Client: The target is the dehydratase FabZ from Xanthomonas campestris pv. campestris: MSHPIYELPIDVNQIQTLIPHRYPFLLIDRVIELDLEAKRIVGQKNVTINEPFFQGHFPTRPVMPGVLIIEALAQAGGVMTQLGLGRDALSKLFYMVKVDNARFNKQVVPGDVLILEVQMKRLIRNMGCYYGEAKVNGEIVASAEVMCAGARE

The starting nanobody, numbered sequentially along its chain, is: EVQLVESGGGLVQPGGSLTLSCAASGFTISGHGNAWYRQAPGKKRELVAYIALATLILYMKSVKGRFTISRDNAKNSVYLQMNSLRAEDTAVYYCAAFFFPAFIFYWGQGTLVTVSS

This is the structural model for those sequences.
């Protein structure tokens, strides 16, 4: 009924109205940039020692799993798509369908601020195709092409 | 021919108000999302506010609570009500219309807003 009102930068409370991901699988703390013309979003994830995945990856040397960096990029893409389409607080399920050309250039460790730069390349019906780069201190730590599909009604 | 024409800019004192208007022709604004951007001298153009196709509204933090975006489908127009204006709001304000699924994005010519005492 109400028209949701968002504020840029978008905080985690607002992100949770746009995508269904929750602790411990929500991997975006805020959205800091949005470019509707370029179809580009910049998200931020502060990587801390308290991340649940560090218990197992690895018990003696915490390193963020590369696959979770790709997941964070996909979540940022989902946020951009929901903002661009203007869907309200009813989050749509997005499923990762394909990952192409994944590269993992540097390790991500506790204390890093992960910048998630994602650009939509295509949006066809319920499928979004994104190119994403994750950066720490301005340097690319991972990149991939990601295809996500939304659930149909 | 698609056109967006802004009006309502001008000189205003700090704390004052202005209403910007954006008249669309060559298309129906209700079938599009609409945005206001601004560009201050020496700075990049930045998003100020937008209404998505499905009526989701977003403001930049520095204007939320002071600015209100709205549209009037009968007049095929988009508005930006600007209250409690500050010197840092001085910029050229641009109206935009977009259809996100088709990657369509149209720009107006801009209207200057100057906030100074």
């Amino acid at each position: 009924m109400s028209h949701p009102i968002y504020e840029l930068p978008i905080d985690v409370n607002q992100i949770q109205t746009l995508i269904p991901h929750r602790y411990p699988f929500l991997l975006i703390d805020r959205v800091i940039e949005l470019d509707l013309e370029a179809k580009r979003i910049v998200g931020q994830k502060n990587v801390t020692i308290n991340e649940p995945f560090f218990q197992g990856h690895f018990p003696t040397r915490p390193v963020m799993p590369g696959v979770l960096i790709i997941e964070a990029l996909a979540q940022a893409g989902g946020v951009m798509t929901q903002l661009g389409l203007g869907r309200d607080a009813l989050s749509k399920l997005f499923y990762m369908v394909k990952v192409d050309n994944a590269r993992f250039n540097k390790q991500v460790v506790p204390g890093d601020v992960l910048i998630l730069e994602v650009q939509m390349k295509r949006l066809i019906r319920n499928m979004g195709c994104y190119y994403g780069e994750a950066k720490v201190n301005g340097e690319i730590v991972a990149s991939a092409e990601v295809m996500c599909a939304g659930a149909r009604e | 021919e698609v056109q967006l024409v802004e009006s309502g800019g001008g000189l205003v004192q700090p704390g004052g108000s202005l209403t910007l208007s954006c008249a669309a022709s060559g298309f129906t604004i209700s079938g599009h999302g609409n945005a206001w951007y601004r560009q201050a001298p020496g700075k990049k153009r930045e998003l100020v506010a937008y209404i998505a196709l499905a009526t989701l509204i977003l403001y930049m933090k520095s204007v939320k609570g002071r600015f209100t975006i709205s549209r009037d489908n009968a007049k095929n127009s988009v508005y930006l009500q600007m209250n409690s204006l500050r010197a840092e709001d001085t910029a050229v304000y641009y109206c935009a219309a977009f259809f996100f699924p088709a990657f369509i994005f149209y720009w107006g010519q801009g209207t200057l807003v100057t906030v100074s005492s």

Consultant: All structures and outcomes here are computed predictions, untested by experiment.

Client: What effect does L58M have on binding?

Consultant: Negative, by prediction. The binder's Leu58, in CDR2, rests against target Tyr6 and Ile10. Methionine meets target Leu8 and Pro9 instead, and the binder shifts, losing a backbone hydrogen bond to target Pro4. Leucine's branched shape may fit this patch better.

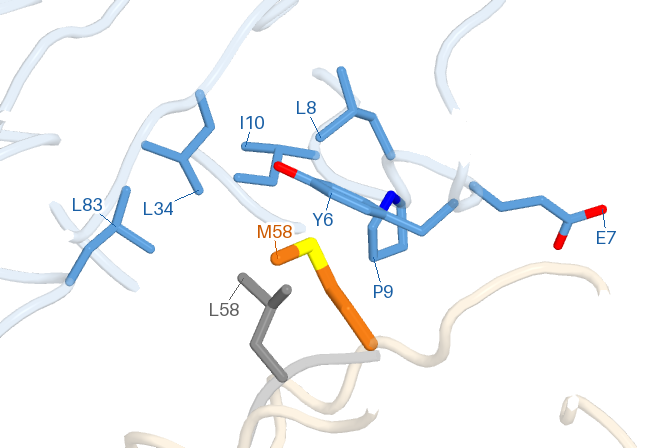
L58M near target Tyr6, Leu8, Pro9 and Ile10, with the old side chain gray, the new one orange and target residues blue. Only one of the repeated predictions is pictured each time, with dashes for its possible hydrogen bonds; the text counts only contacts that most of the models share.

Client: Is binding impaired by F105G?

Consultant: Yes, predicted binding is severely impaired. Phe105, in CDR3, lies against target Leu36 and Glu37, and with glycine no reliable pose emerges. Having no side chain may both empty that site and loosen the loop.

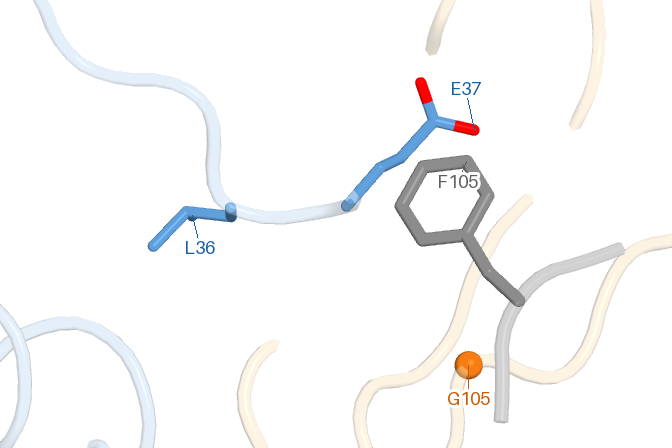
F105G beside target Leu36 and Glu37.

Client: True or false: L58V with Y59D would cost some binding.

Consultant: True, and the predicted loss is large, with no dependable placement. The binder's Tyr59 covers target Ile5 while its backbone hydrogen-bonds to target Tyr6 and Leu8. Shortening Leu58 and adding a charge next door may undermine this strand pairing, though neither change can be blamed alone.

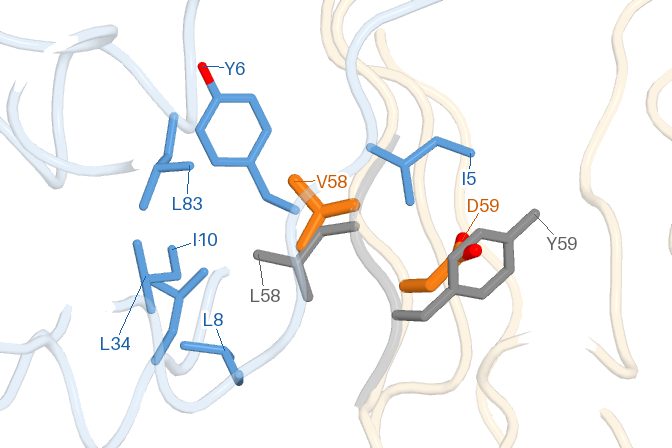
L58V and Y59D near target Ile5, Tyr6, Leu8 and Ile10.

Client: Where does A54N with F98I land relative to the parent?

Consultant: Above it in predicted binding, so both changes carry forward. In CDR2, Ala54 only grazes target Leu85 and Gly86, whereas asparagine's amide hydrogen-bonds to the Gly86 backbone. In CDR3, Ile98 gives up most of phenylalanine's contact with target Leu36. The new bond may help, but this step doesn't separate the two changes.

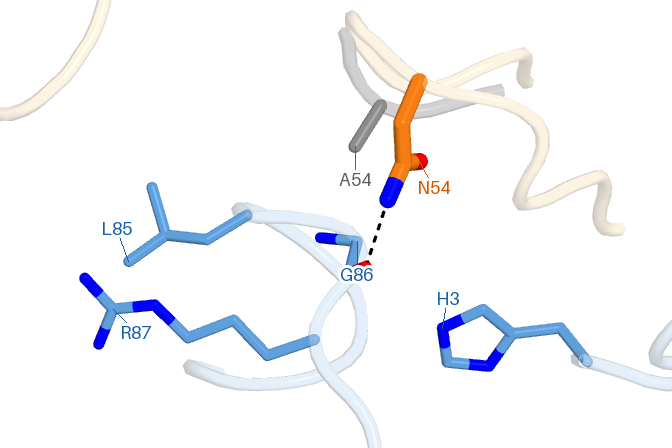
A54N near target His3, Leu85, Gly86 and Arg87.

Client: What is the effect of L58V with F105R?

Consultant: Probably negative in the model, so the parent stays. Binder position 58, now touching target Tyr6 and Leu8, keeps only Tyr6 as valine. Arg105 forms a salt bridge with target Glu37 but gives up target Leu36. The charge pair may not repay the lost hydrophobic contact.

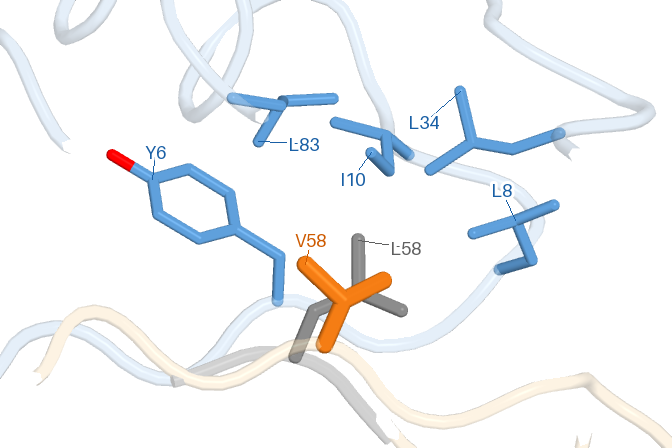
L58V near target Tyr6, Leu8 and Ile10.

Client: Does Y59F with F105L impair binding?

Consultant: Yes, it is predicted to. The binder's Phe59 keeps tyrosine's backbone bonds and its contact with target Ile5. Leu105 still touches target Glu37 but no longer Leu36, and binder Trp107 stops leaning on Glu37. The visible losses cluster around position 105, though the missing tyrosine hydroxyl could also matter.

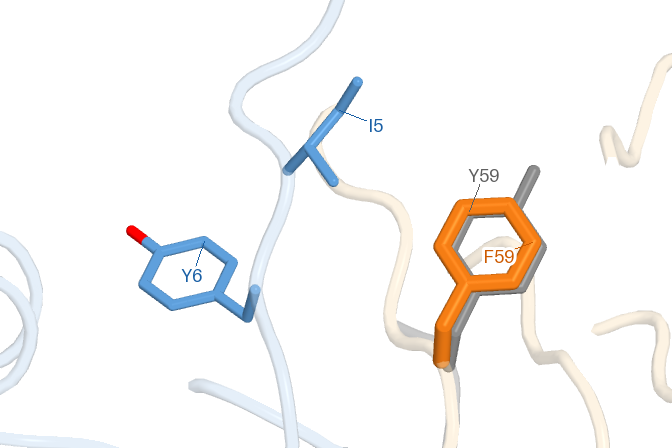
Y59F beside target Ile5 and Tyr6.

Client: True or false: N34V with F105S would cost some binding.

Consultant: False; predicted binding improves, and this becomes the parent. Ser105 trades the ring's contact with target Leu36 for a hydrogen bond to target Glu37, whose carboxylate suits a hydroxyl partner. Binder Tyr37 also gains contact with target Asp35. Position 34, in CDR1, has no lasting target contact as either residue, but valine could contribute indirectly.

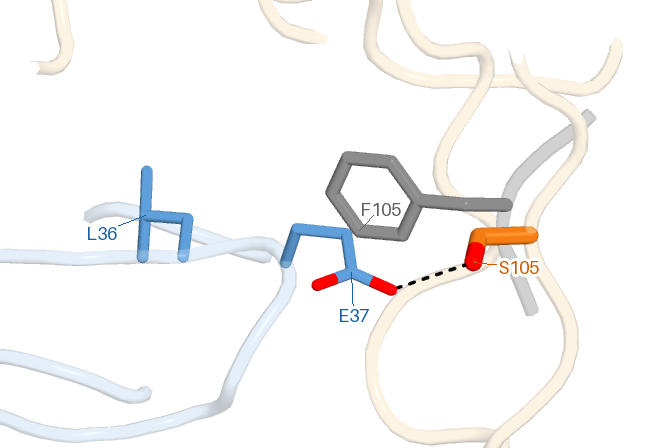
F105S beside target Leu36 and Glu37.

Client: Where does L58W with Y59N land?

Consultant: Far below the parent, with no credible complex predicted. The parent's Leu58 nestles among target Tyr6, Ile10 and Leu83, where tryptophan may be too bulky. Asparagine also removes the ring covering target Ile5. Either could disturb the backbone pairing.

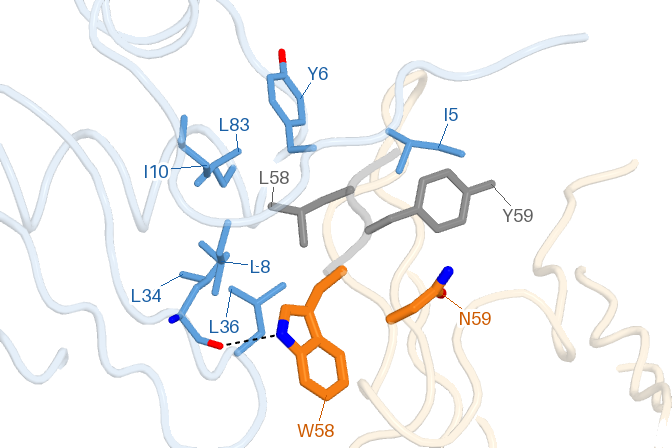
L58W and Y59N near target Ile5, Tyr6, Ile10 and Leu83.

Client: What does F99D do to predicted binding?

Consultant: Strengthens it, and the change is kept. Phe99, in CDR3, has no persistent target contact, and aspartate only brushes target Lys39. Nearby, however, the binder's Phe100 gains a backbone hydrogen bond to Lys39, and its Phe103 reaches target Leu123. A negative charge near that lysine may help seat the loop.

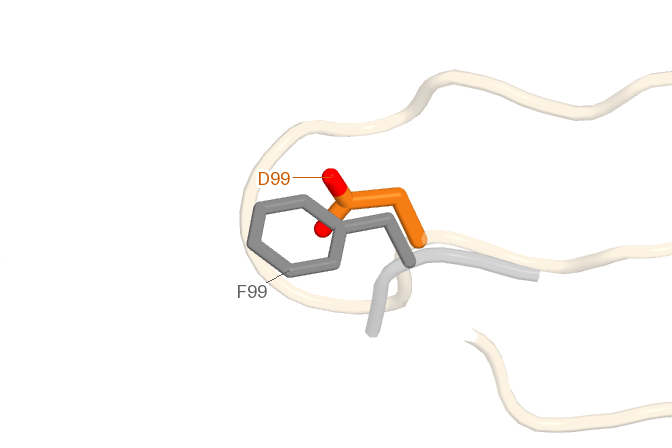
F99D, with no target residue close enough to be drawn.

Client: Is binding impaired by F100L?

Consultant: Yes, modelled binding weakens. The binder's Phe100 spans target Lys39, Thr81, Gly84, Leu85, Met120 and Leu123. Leucine retains Lys39, Gly84 and Leu85 but loses the rest, suggesting that this largely hydrophobic pocket needs a bigger side chain.

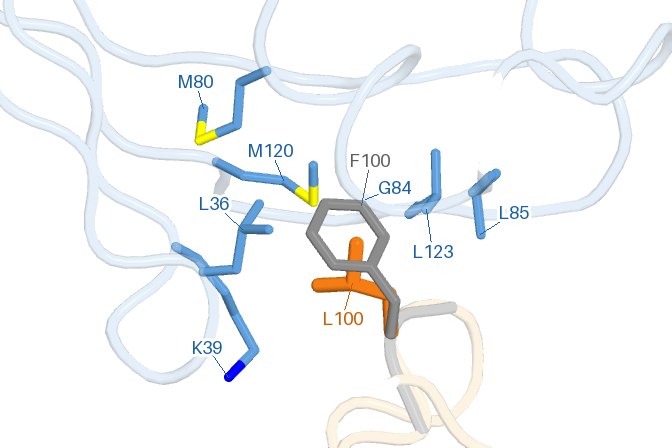
F100L among target Lys39, Gly84, Leu85, Met120 and Leu123.

Client: True or false: T55D with I104L would cost some binding.

Consultant: False; predicted binding is about the same, and the parent stays. Binder Thr55 only skims target His3, and aspartate makes no steady contact. Neither residue at binder position 104 engages the target. Such peripheral sites plausibly tolerate substitution.

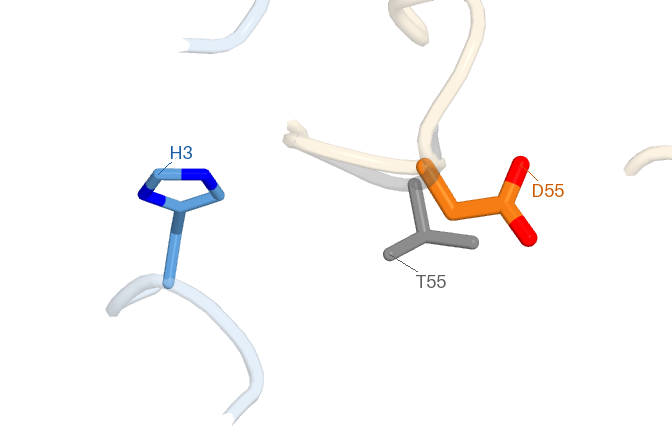
T55D near target His3.

Client: Where does I57Y land against the parent?

Consultant: On par in the predictions, so it isn't adopted. Binder Ile57 touches target Ile5 and pairs with the backbone of target Tyr6. Tyrosine keeps both, adding contact with target His3 and a backbone bond to Pro4. Elsewhere, binder Trp107 loses its hydrogen bond to target Glu37, which may offset those gains.

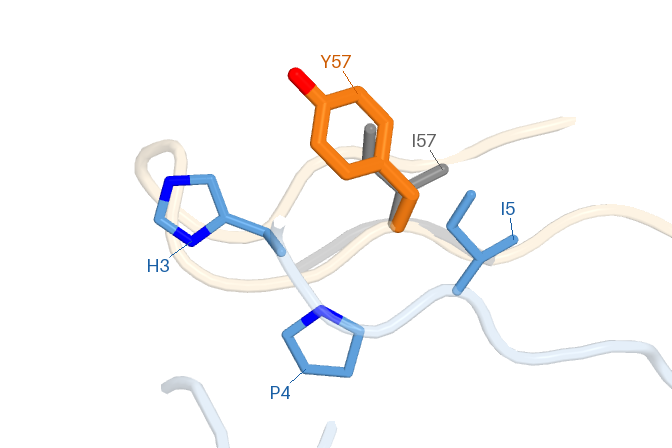
I57Y beside target His3, Pro4 and Ile5.

Client: What is the effect of N54D with T55D?

Consultant: Neutral, as computed, and neither is kept. In this parent, Asn54 only grazes target His3. Asp54 settles against target His3 and Gly86 and hydrogen-bonds to His3 and the Arg87 backbone, while binder position 55 stays marginal. Binder Leu56 and Leu58 each lose some packing, so the contacts seem to be redistributed without net benefit.

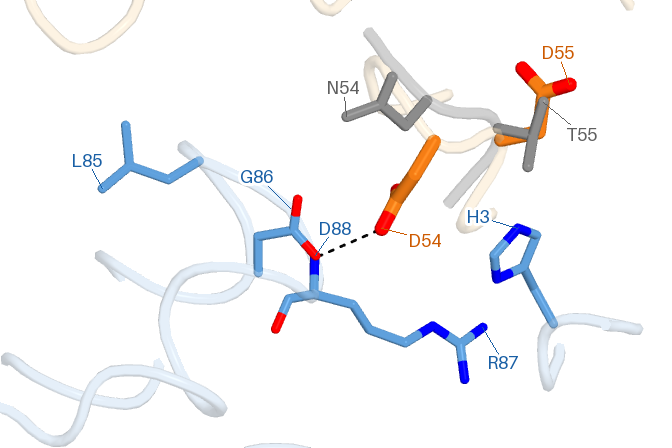
N54D and T55D near target His3, Gly86 and Arg87.

Client: Does V34M with P101E impair binding?

Consultant: Slightly, the model suggests. Binder position 34 still has no steady target contact. In CDR3, Pro101 rests on target Leu85, whereas glutamate meets target Leu123, and the backbone bond from binder Phe100 to target Lys39 disappears. Proline may help shape the loop, though an indirect effect of methionine remains possible.

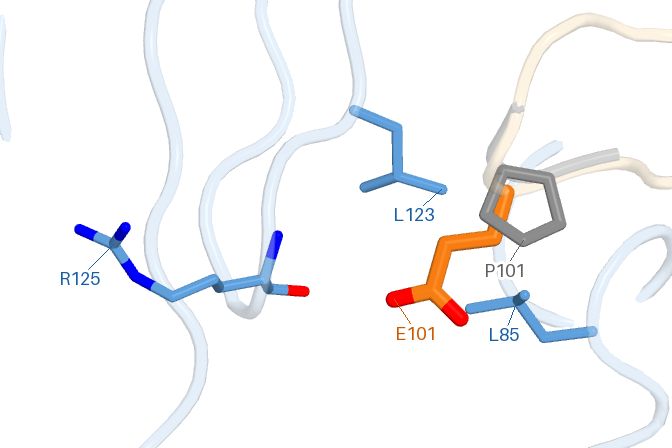
P101E near target Leu85, Leu123 and Arg125.

Client: True or false: F100W with F103D would cost some binding.

Consultant: False; binding is predicted to hold about level, and the parent stays. The binder's Trp100 fills much the same pocket, adding target Leu36 and Met80 but losing Leu123. Asp103 exchanges phenylalanine's broad contact with target Lys39 and Met120 through Leu123 for a salt bridge to Lys39. Both changes may be tolerated, or one may compensate for the other.

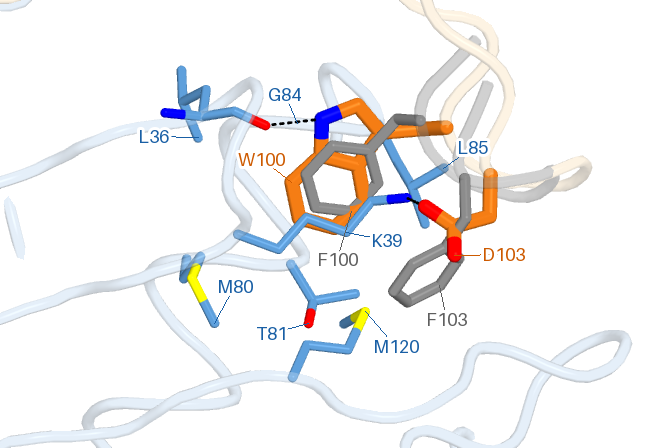
F100W and F103D near target Leu36, Lys39, Met80 and Met120.

Client: Where does N54M with Y59K land?

Consultant: Far below the parent in predicted binding. Binder Met54 gains a backbone hydrogen bond to target His3, which asparagine only brushes. Lys59 keeps the backbone pairing but loses tyrosine's contact with target Ile5, and binder Tyr37 slips off target Asp35 and Glu37. Backbone pairing may be insufficient without the ring, although methionine could share the blame.

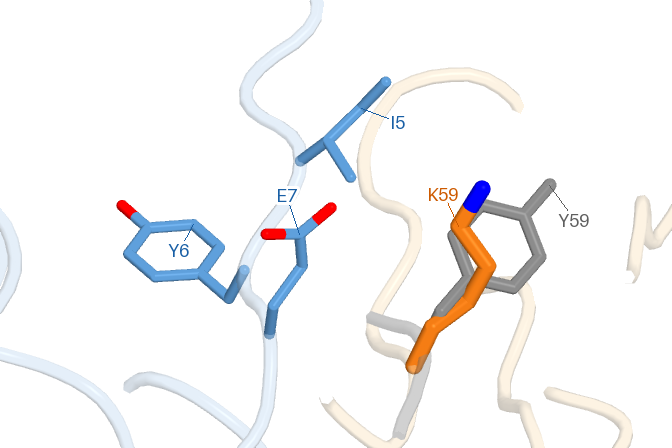
Y59K beside target Ile5, Tyr6 and Glu7.

Client: Which design comes out best overall?

Consultant: The one carrying N34V, A54N, F98I, F99D and F105S. It ranks far above the start in predicted binding, with a confidently modelled interface: EVQLVESGGGLVQPGGSLTLSCAASGFTISGHGVAWYRQAPGKKRELVAYIALNTLILYMKSVKGRFTISRDNAKNSVYLQMNSLRAEDTAVYYCAAIDFPAFISYWGQGTLVTVSS

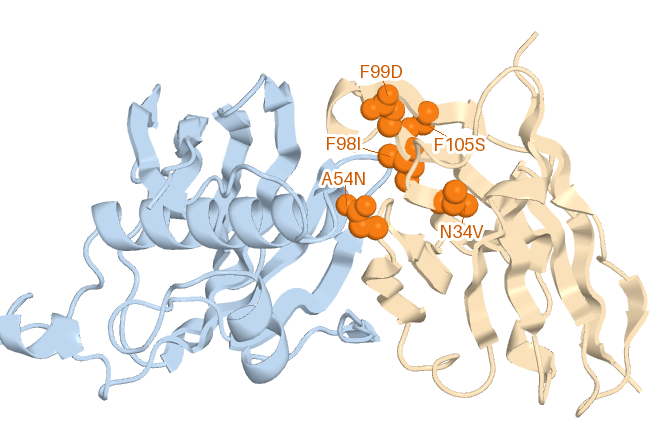
The whole final complex, with the target pale blue, the binder pale orange and side chains that differ from the start as orange spheres.

Client: What does this target want from a binder?

Consultant: The predictions favor a CDR2 strand whose positions 57 and 59 pair with the backbone of target Tyr6 and Leu8. Alongside those bonds, they prefer binder Leu58 against target Tyr6, Ile10 and Leu83, and binder Tyr59 over target Ile5.

In CDR3, they favor a large aromatic at 100 for the pocket around target Leu85 and Met120, aspartate at 99 near target Lys39, and tentatively proline at 101. Binder Phe103 covers the neighboring surface, though aspartate serves there when paired with Trp100. Target Glu37 takes hydrogen bonds from binder Ser105 and framework Trp107, while framework Tyr37 bonds to target Asp35. Support for the binder's Ser105 comes only together with Val34, and for Asn54 only with Ile98.

Binder positions 55, 57 and 104 appear more forgiving. The predictions argue against methionine at 58, leucine at 100 and glycine at 105. They also disfavor charged or small polar residues at 59 and resizing Leu58, although that evidence comes from paired changes.